The starting design is a nanobody of 125 residues, modelled against a bacterial thioredoxin-dependent peroxiredoxin, an enzyme that reduces peroxides. All structures and effects on binding described here are computed predictions, not measurements.

Target sequence: MAISLKEGDKAIDFTLPVSENESVSLKDFKGKNVILYFYPKDNTPGCTTQAKNFRDHMLKFKELNTEIIGVSKDDLKSHGKFSGEHCLPFRIASDYESDVCEQYGVWEQKSFMGRKYMGITRSTFLIDKEGTIRKIWPEVSVKTHIDEVLKEIKKL

Starting design: QVQLVESGGGSVQAGGSLRLSCAASGTDLDELQMGWFRQAPGKEREGVAALPPEYDLIYYADSVKGRFTVSLDNAKNTVYLQMNSLKPEDTALYYCAAGKPSTYDTSGIKGFDYWGQGTQVTVSA

Predicted structure:
Amino acid sequence: MAISLKEGDKAIDFTLPVSENESVSLKDFKGKNVILYFYPKDNTPGCTTQAKNFRDHMLKFKELNTEIIGVSKDDLKSHGKFSGEHCLPFRIASDYESDVCEQYGVWEQKSFMGRKYMGITRSTFLIDKEGTIRKIWPEVSVKTHIDEVLKEIKKL
Amino acid sequence: QVQLVESGGGSVQAGGSLRLSCAASGTDLDELQMGWFRQAPGKEREGVAALPPEYDLIYYADSVKGRFTVSLDNAKNTVYLQMNSLKPEDTALYYCAAGKPSTYDTSGIKGFDYWGQGTQVTVSA
């Protein structure tokens, strides 16, 4: 299933756990820009690099009134280990028991060496202070992504 | 421009070991699926071992399971194939390959866009 959301659409609200005692809803971030990013799996090389790149630029995102939320289908135990091991200063929400990835159209059938599996296509949504989608990266290239995201936030 | 350069091939007696290396330039390997393929004379090119973007789906051909190990060193941008307990049937030209992960059904060779020149492995009885 492919992304059907478009720039100008209202972002789909959700509530997802970030820890056993805390959940996050997208509506809680009204008044701030949000980088909502979906990544395939905790502790894989590309996902680790992407998370560390966001971490290493957190001061710039704070200066731009921007919050970062990462989402994957991993459970909270996996997220806790991933976040702790890399000192991630932003929220990682678990879609393990929900369907937010499906609602955003980033949960797709994939193939590897003749084997089919379901996985997240690495995607990022820039959401403005009113909850409107301003930019979509439907298939992220990790190496160039931070610079592209920062450029787009500055246009808001 | 993506380039893949294999090394570490050679001649070895049956039961021996070799370690192939594939150095990549022009891209980072941590966003790509990587694979080793081989082709013996008169045979079709076949998959030997491959690393998906999601590490828990490592592929090995049945004929090499338990003998070969594929691994990735992100710091050196290099993928390795450790080949142990080599048999004469392992004699082939070995290719390193890389491709962008796809949401389409791409299996085997068609899932890999970039290929090295190959390194020869010869296993004598």

Residues are numbered sequentially along each chain, not by an antibody scheme. The binder's CDR1 lies against the target's helices at Pro45 to Thr49 and Val142 to Lys143. CDR2 reaches the target's Pro40, Lys41 and Tyr117 and shares its Phe112 and Met113 with nearby binder residues, while CDR3 meets its Glu108 and Lys116. Each variant is made from the working design, the best so far, and compared with it.

What happens with isoleucine in place of Asp30 and aspartate in place of Glu31? In CDR1, Asp30 rests on the target's Pro45 and Gly46 and hydrogen-bonds to Thr49, while Glu31 touches its Ser141 and Val142 and bonds to the backbone of Val142 and Lys143. The variant scores above the starting design and becomes the working design. Ile30 packs against the same patch, and Asp31 keeps the Ser141 contact and Val142 bond. A nonpolar side chain may suit the proline surface, but neither substitution can be credited alone.

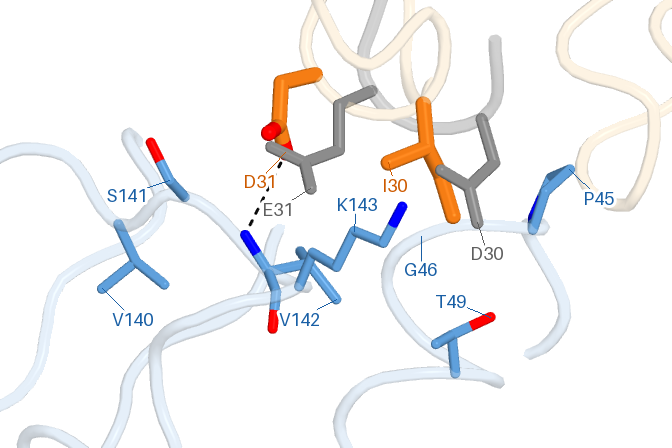
Ile30 and Asp31 near the target's Pro45, Thr49 and Val142, with old side chains gray, new ones orange and target residues blue. Only one of the repeated predictions is pictured each time, with dashes for its possible hydrogen bonds; the description keeps to bonds found in a majority of the models.

How does isoleucine fare in place of Leu51? This CDR2 leucine only grazes the target's Phe112. The variant scores about level and is not kept. Isoleucine is just as peripheral, and the loss of binder salt bridges to the target's Lys143 and Glu139 has no evident cost.

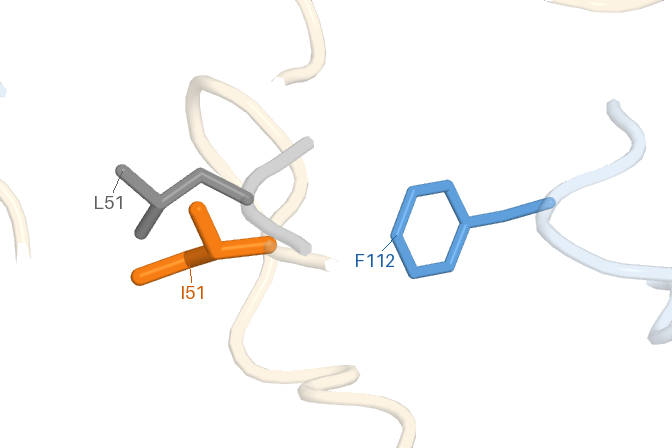
Isoleucine replacing Leu51, beside the target's Phe112.

What about glycine in place of Ser107? The serine, in CDR3, hardly reaches the target's Gly114. The score is essentially unchanged, so serine stays. Glycine's backbone hydrogen-bonds to the target's Ser111, perhaps offsetting a lost salt bridge from the binder's Lys100 to Glu139.

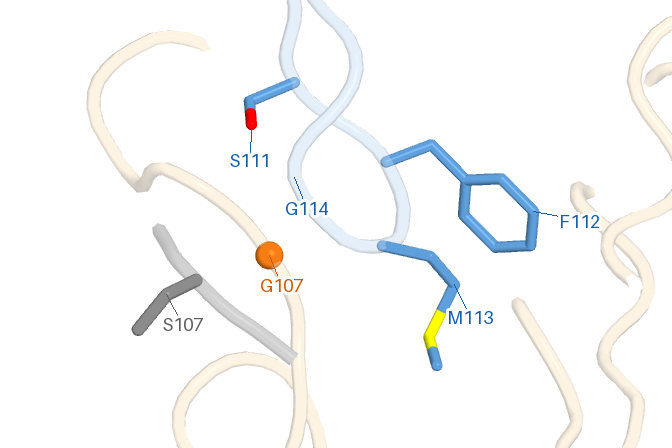
Glycine replacing Ser107, near the target's Ser111 to Gly114.

What comes of tryptophan in place of Tyr55 and histidine in place of Tyr59? Tyr55 lies against the target's Pro40, Lys41, Tyr117 and Gly119 and hydrogen-bonds to the backbone of Pro40 and Ile120. Tyr59, also in CDR2, rests on the target's Met113. The variant scores far below the working design and is dropped. It has no reliable pose, so its contacts are unknown. Tryptophan may be too bulky, or histidine too polar for the methionine.

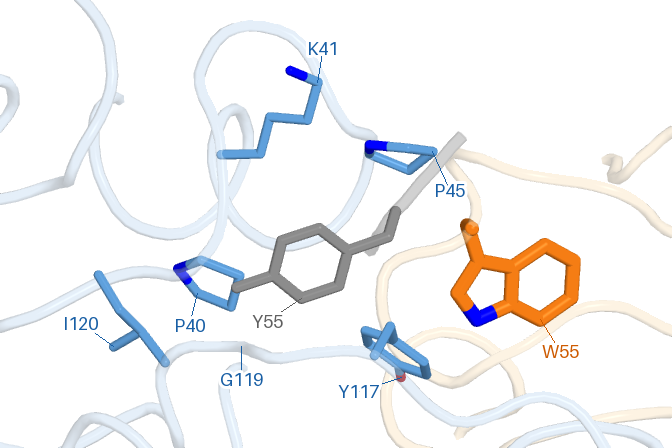
Tryptophan replacing Tyr55, laid onto the earlier pose among the target's Pro40, Lys41, Tyr117 and Ile120.

How does leucine do in place of Pro52? The proline, in CDR2, packs against the target's Phe112. This variant scores far above the working design and succeeds it. Leucine meets the same ring, and the binder's Tyr55 gains the target's Lys110, although contacts from Ile30 to Thr49, Asp31 to Ser141 and Glu54 to Pro40 lapse. Leucine may cover the ring better, or removing proline may let the loop settle differently.

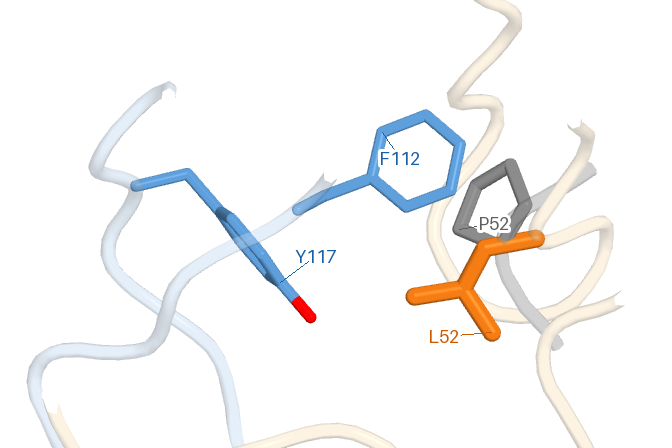
Leucine replacing Pro52, with the target's Phe112 and Tyr117.

What follows from valine in place of Tyr59 and alanine in place of Asp105? Tyr59 now lies on the target's Phe112 and Met113, while Asp105 in CDR3 only brushes its Ser111 and Gly114. The pair scores far below the working design and is discarded, with no dependable pose. Losing the aromatic ring is a plausible cause, though the alanine may contribute.

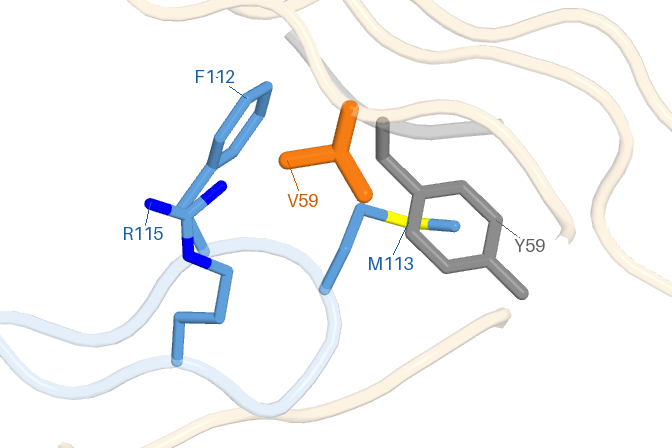
Valine replacing Tyr59, near the target's Phe112, Met113 and Arg115.

What does methionine do in place of Leu51? The leucine still makes only glancing contact with the target's Phe112. The variant scores on a par with the working design and is set aside. The flexible methionine gets no closer, suggesting that this position contributes little to the interface.

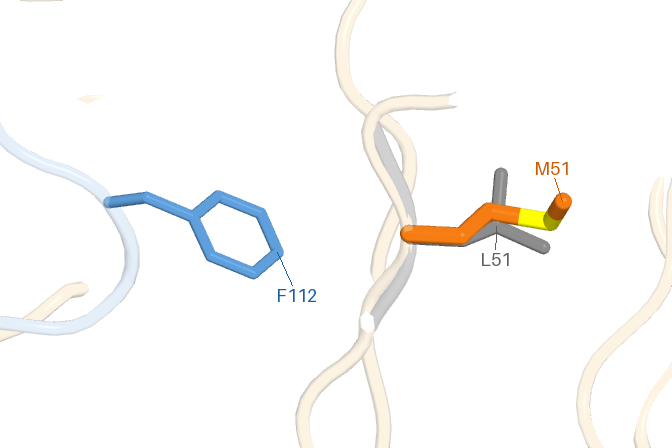
Methionine replacing Leu51, beside the target's Phe112.

What is the effect of aspartate in place of Glu54? This CDR2 glutamate lies along the target's Thr44 to Gly46, hydrogen-bonds to Thr44 and the backbone of Gly46 and Cys47, and forms a salt bridge with Arg122. The variant scores above the working design and is carried forward. Aspartate keeps the salt bridge and the Thr44 and Gly46 bonds, and packs against Cys47. Elsewhere, the binder's Pro53 meets the target's Pro45, Lys100 meets Glu139, and Asp105 pairs with Lys116. The shorter acid may let the surfaces draw closer while preserving the charge pairing.

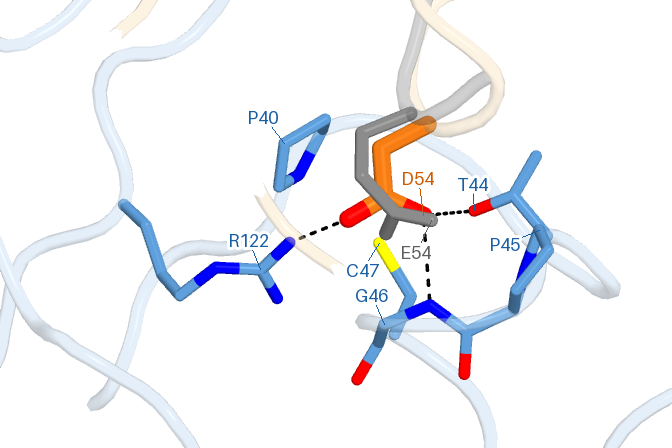
Aspartate replacing Glu54, among the target's Thr44 to Cys47 and Arg122.

How does glutamate fare in place of Tyr55? The tyrosine now packs against the target's Pro40, Lys110, Tyr117 and Gly119 and bonds to the backbone of Ile120. The variant scores below the working design and is not adopted. Glutamate touches the target's Tyr117 and bonds through its own backbone to Lys41, but loses the other partners, and binder salt bridges to Lys143 and Lys116 disappear. A flexible acid probably cannot fill the ring's space.

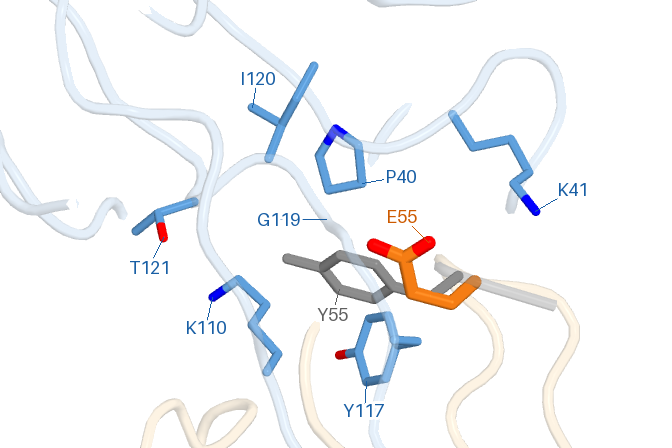
Glutamate replacing Tyr55, near the target's Pro40, Lys41, Tyr117 and Ile120.

What about valine in place of Thr106? This CDR3 threonine skims the target's Ser111 and Gly114. The score holds about steady, and threonine remains. Valine, similar in shape, bonds to Ser111 through its backbone, and the hydroxyl appears dispensable.

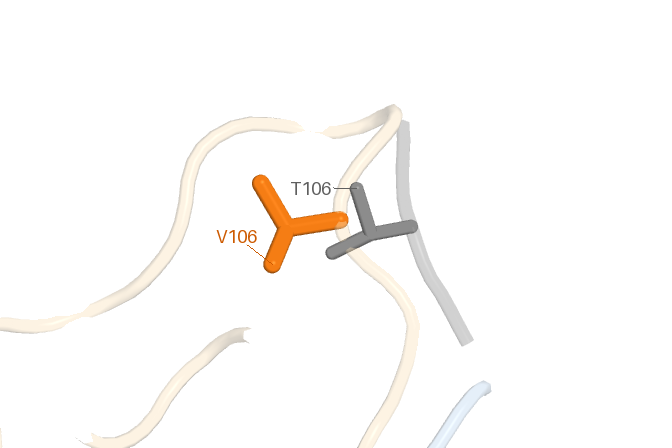
Valine replacing Thr106, with no target residue close enough to draw.

And alanine in place of Ser107? The serine scarcely touches the target's Gly114. The variant scores much the same and is left behind. Alanine makes no lasting target contact, but there was probably little to lose.

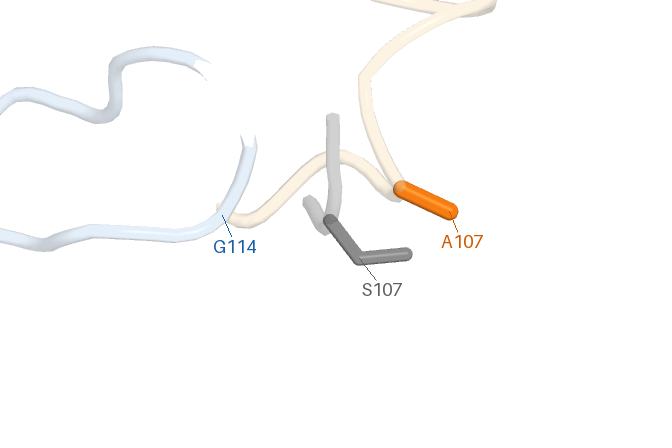
Alanine replacing Ser107, near the target's Gly114.

What happens with tyrosine in place of Leu51? The leucine sits at the fringe of the target's Phe112. The result is roughly a tie, so leucine stays. Even this large ring only brushes the target's Pro45 and Phe112, and the contacts gained and lost around it seem to balance.

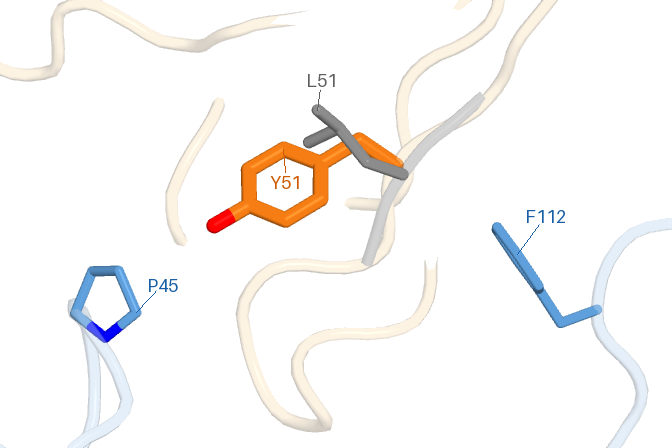
Tyrosine replacing Leu51, with the target's Pro45 and Phe112.

How does glutamine do in place of Asp56? This CDR2 aspartate forms a salt bridge with the target's Lys41. The variant scores about even and is not kept. Glutamine gives up the charge pair but packs against the target's Lys41 and Thr44, suggesting that the bridge is replaceable.

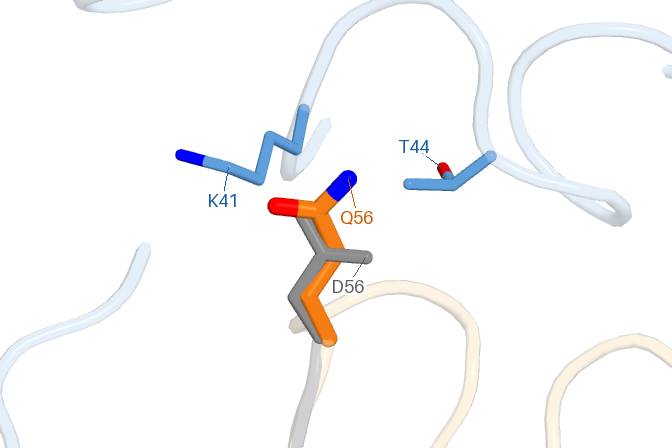
Glutamine replacing Asp56, beside the target's Lys41 and Thr44.

What comes of phenylalanine in place of Tyr59? The tyrosine rests on the target's Phe112 and Met113. The score barely moves, and tyrosine is retained. Phenylalanine keeps both partners, though the binder's Asp28 loses its salt bridge to Lys143. The ring seems to matter more than the hydroxyl, which fits the failed poses with histidine and valine, although both came with another substitution.

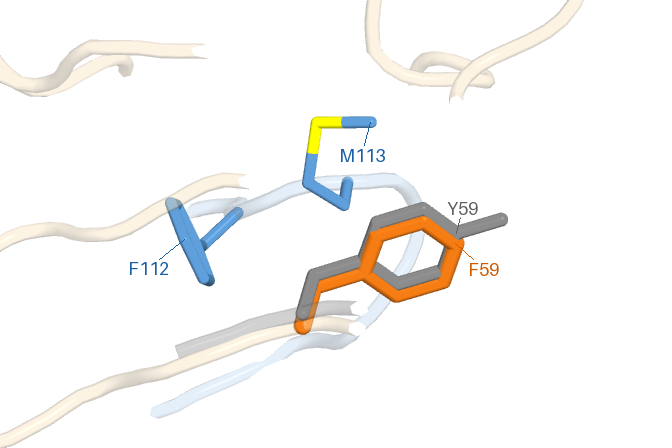
Phenylalanine replacing Tyr59, against the target's Phe112 and Met113.

What follows from threonine in place of Asp56 and isoleucine in place of Leu57? Asp56 pairs with the target's Lys41, and its CDR2 neighbor Leu57 packs against the target's Phe112 and Tyr117. The variant scores below the working design and is dropped. Threonine hydrogen-bonds to Lys41 and isoleucine keeps both aromatic partners, but the binder's Tyr59, Lys100 and Asp105 lose links to the target's Phe112, Glu139 and Lys116, respectively. Since glutamine shed the Lys41 bridge without penalty, branching near the backbone at either position may be the trouble.

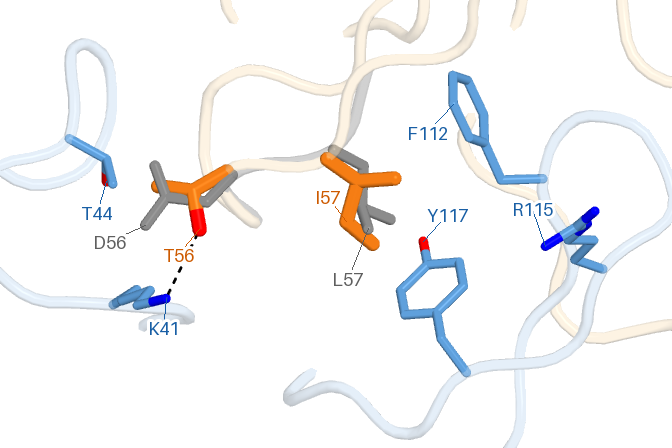
Threonine replacing Asp56 and isoleucine replacing Leu57, near the target's Lys41, Phe112 and Tyr117.

What does threonine do in place of Ser107? The serine is barely within reach of the target's Gly114. The variant scores alongside the working design and is passed over. Threonine finds no stable partner, and the binder's Lys100 leaves the target's Glu139. Position 107 seems indifferent among small residues.

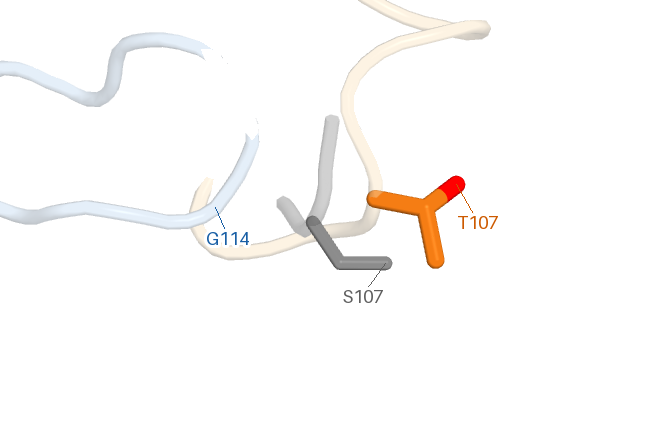
Threonine replacing Ser107, near the target's Gly114.

How does isoleucine fare in place of Tyr55? The tyrosine spans the target's Pro40, Lys110, Tyr117 and Gly119 and bonds to Ile120's backbone. This variant scores below the working design and is discarded. Isoleucine touches the target's Pro40, Lys41 and Tyr117 but misses the rest, while the binder's Asp54 loses side-chain bonding to Thr44 and its bond to Gly46. Nonpolar bulk alone appears insufficient.

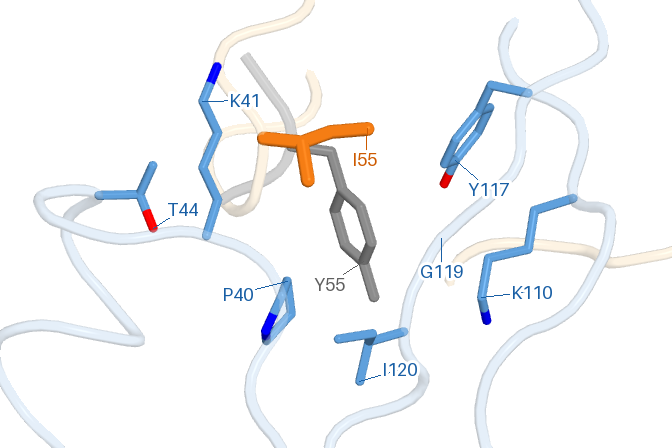
Isoleucine replacing Tyr55, among the target's Pro40, Lys41, Tyr117 and Ile120.

And leucine in place of Tyr55? The same ring packing and bond to the target's Ile120 are involved. The variant scores far below the working design, so tyrosine stays. Leucine has the same partners as isoleucine and also disturbs the binder's Asp54 at the target's Thr44. Both probably lack tyrosine's reach and hydroxyl, but the contacts do not clearly explain why leucine costs more.

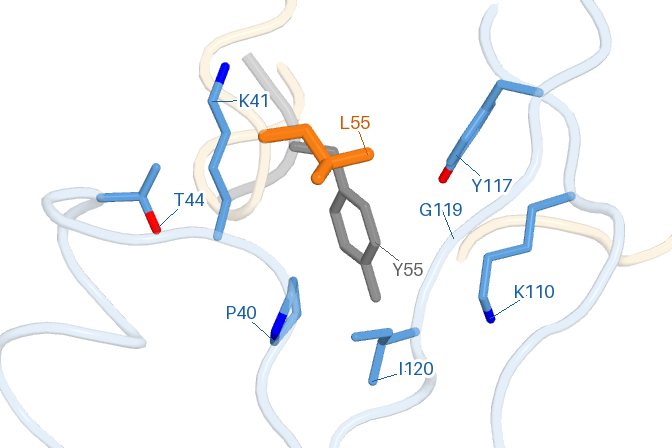
Leucine replacing Tyr55, among the target's Pro40, Lys41, Tyr117 and Ile120.

The best design overall carries Ile30, Asp31, Leu52 and Asp54. It scores far above the starting design, and its interface is predicted with confidence.

Final design: QVQLVESGGGSVQAGGSLRLSCAASGTDLIDLQMGWFRQAPGKEREGVAALLPDYDLIYYADSVKGRFTVSLDNAKNTVYLQMNSLKPEDTALYYCAAGKPSTYDTSGIKGFDYWGQGTQVTVSA

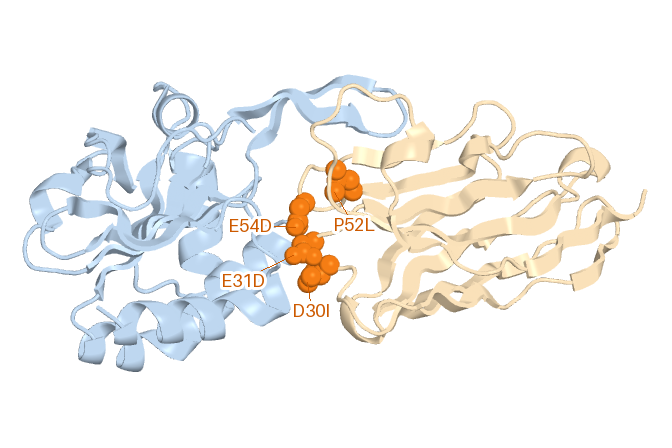
The whole final complex, with the target pale blue, the binder pale orange and side chains that differ from the start as orange spheres.

Against this target, the predictions favor an interface carried by CDR2. They favor leucine at binder position 52 against the target's Phe112, a short acid at 54 between its Thr44, Gly46 and Arg122, and tyrosine at 55, packing on its Pro40 and Tyr117 while bonding to the Ile120 backbone. Tyrosine or phenylalanine at 59 suits the target's Phe112 and Met113. In CDR1, Ile30 and Asp31 are favored as a pair, meeting the target's Pro45 and Val142. Binder positions 51, 106 and 107 tolerate the substitutions tried without gain, and 56 accepts glutamine.

The predictions argue against acidic or aliphatic replacements for Tyr55. They also disfavor tryptophan at 55 with histidine at 59, valine at 59 with alanine at 105, and threonine at 56 with isoleucine at 57, though the blame within each pair is unresolved.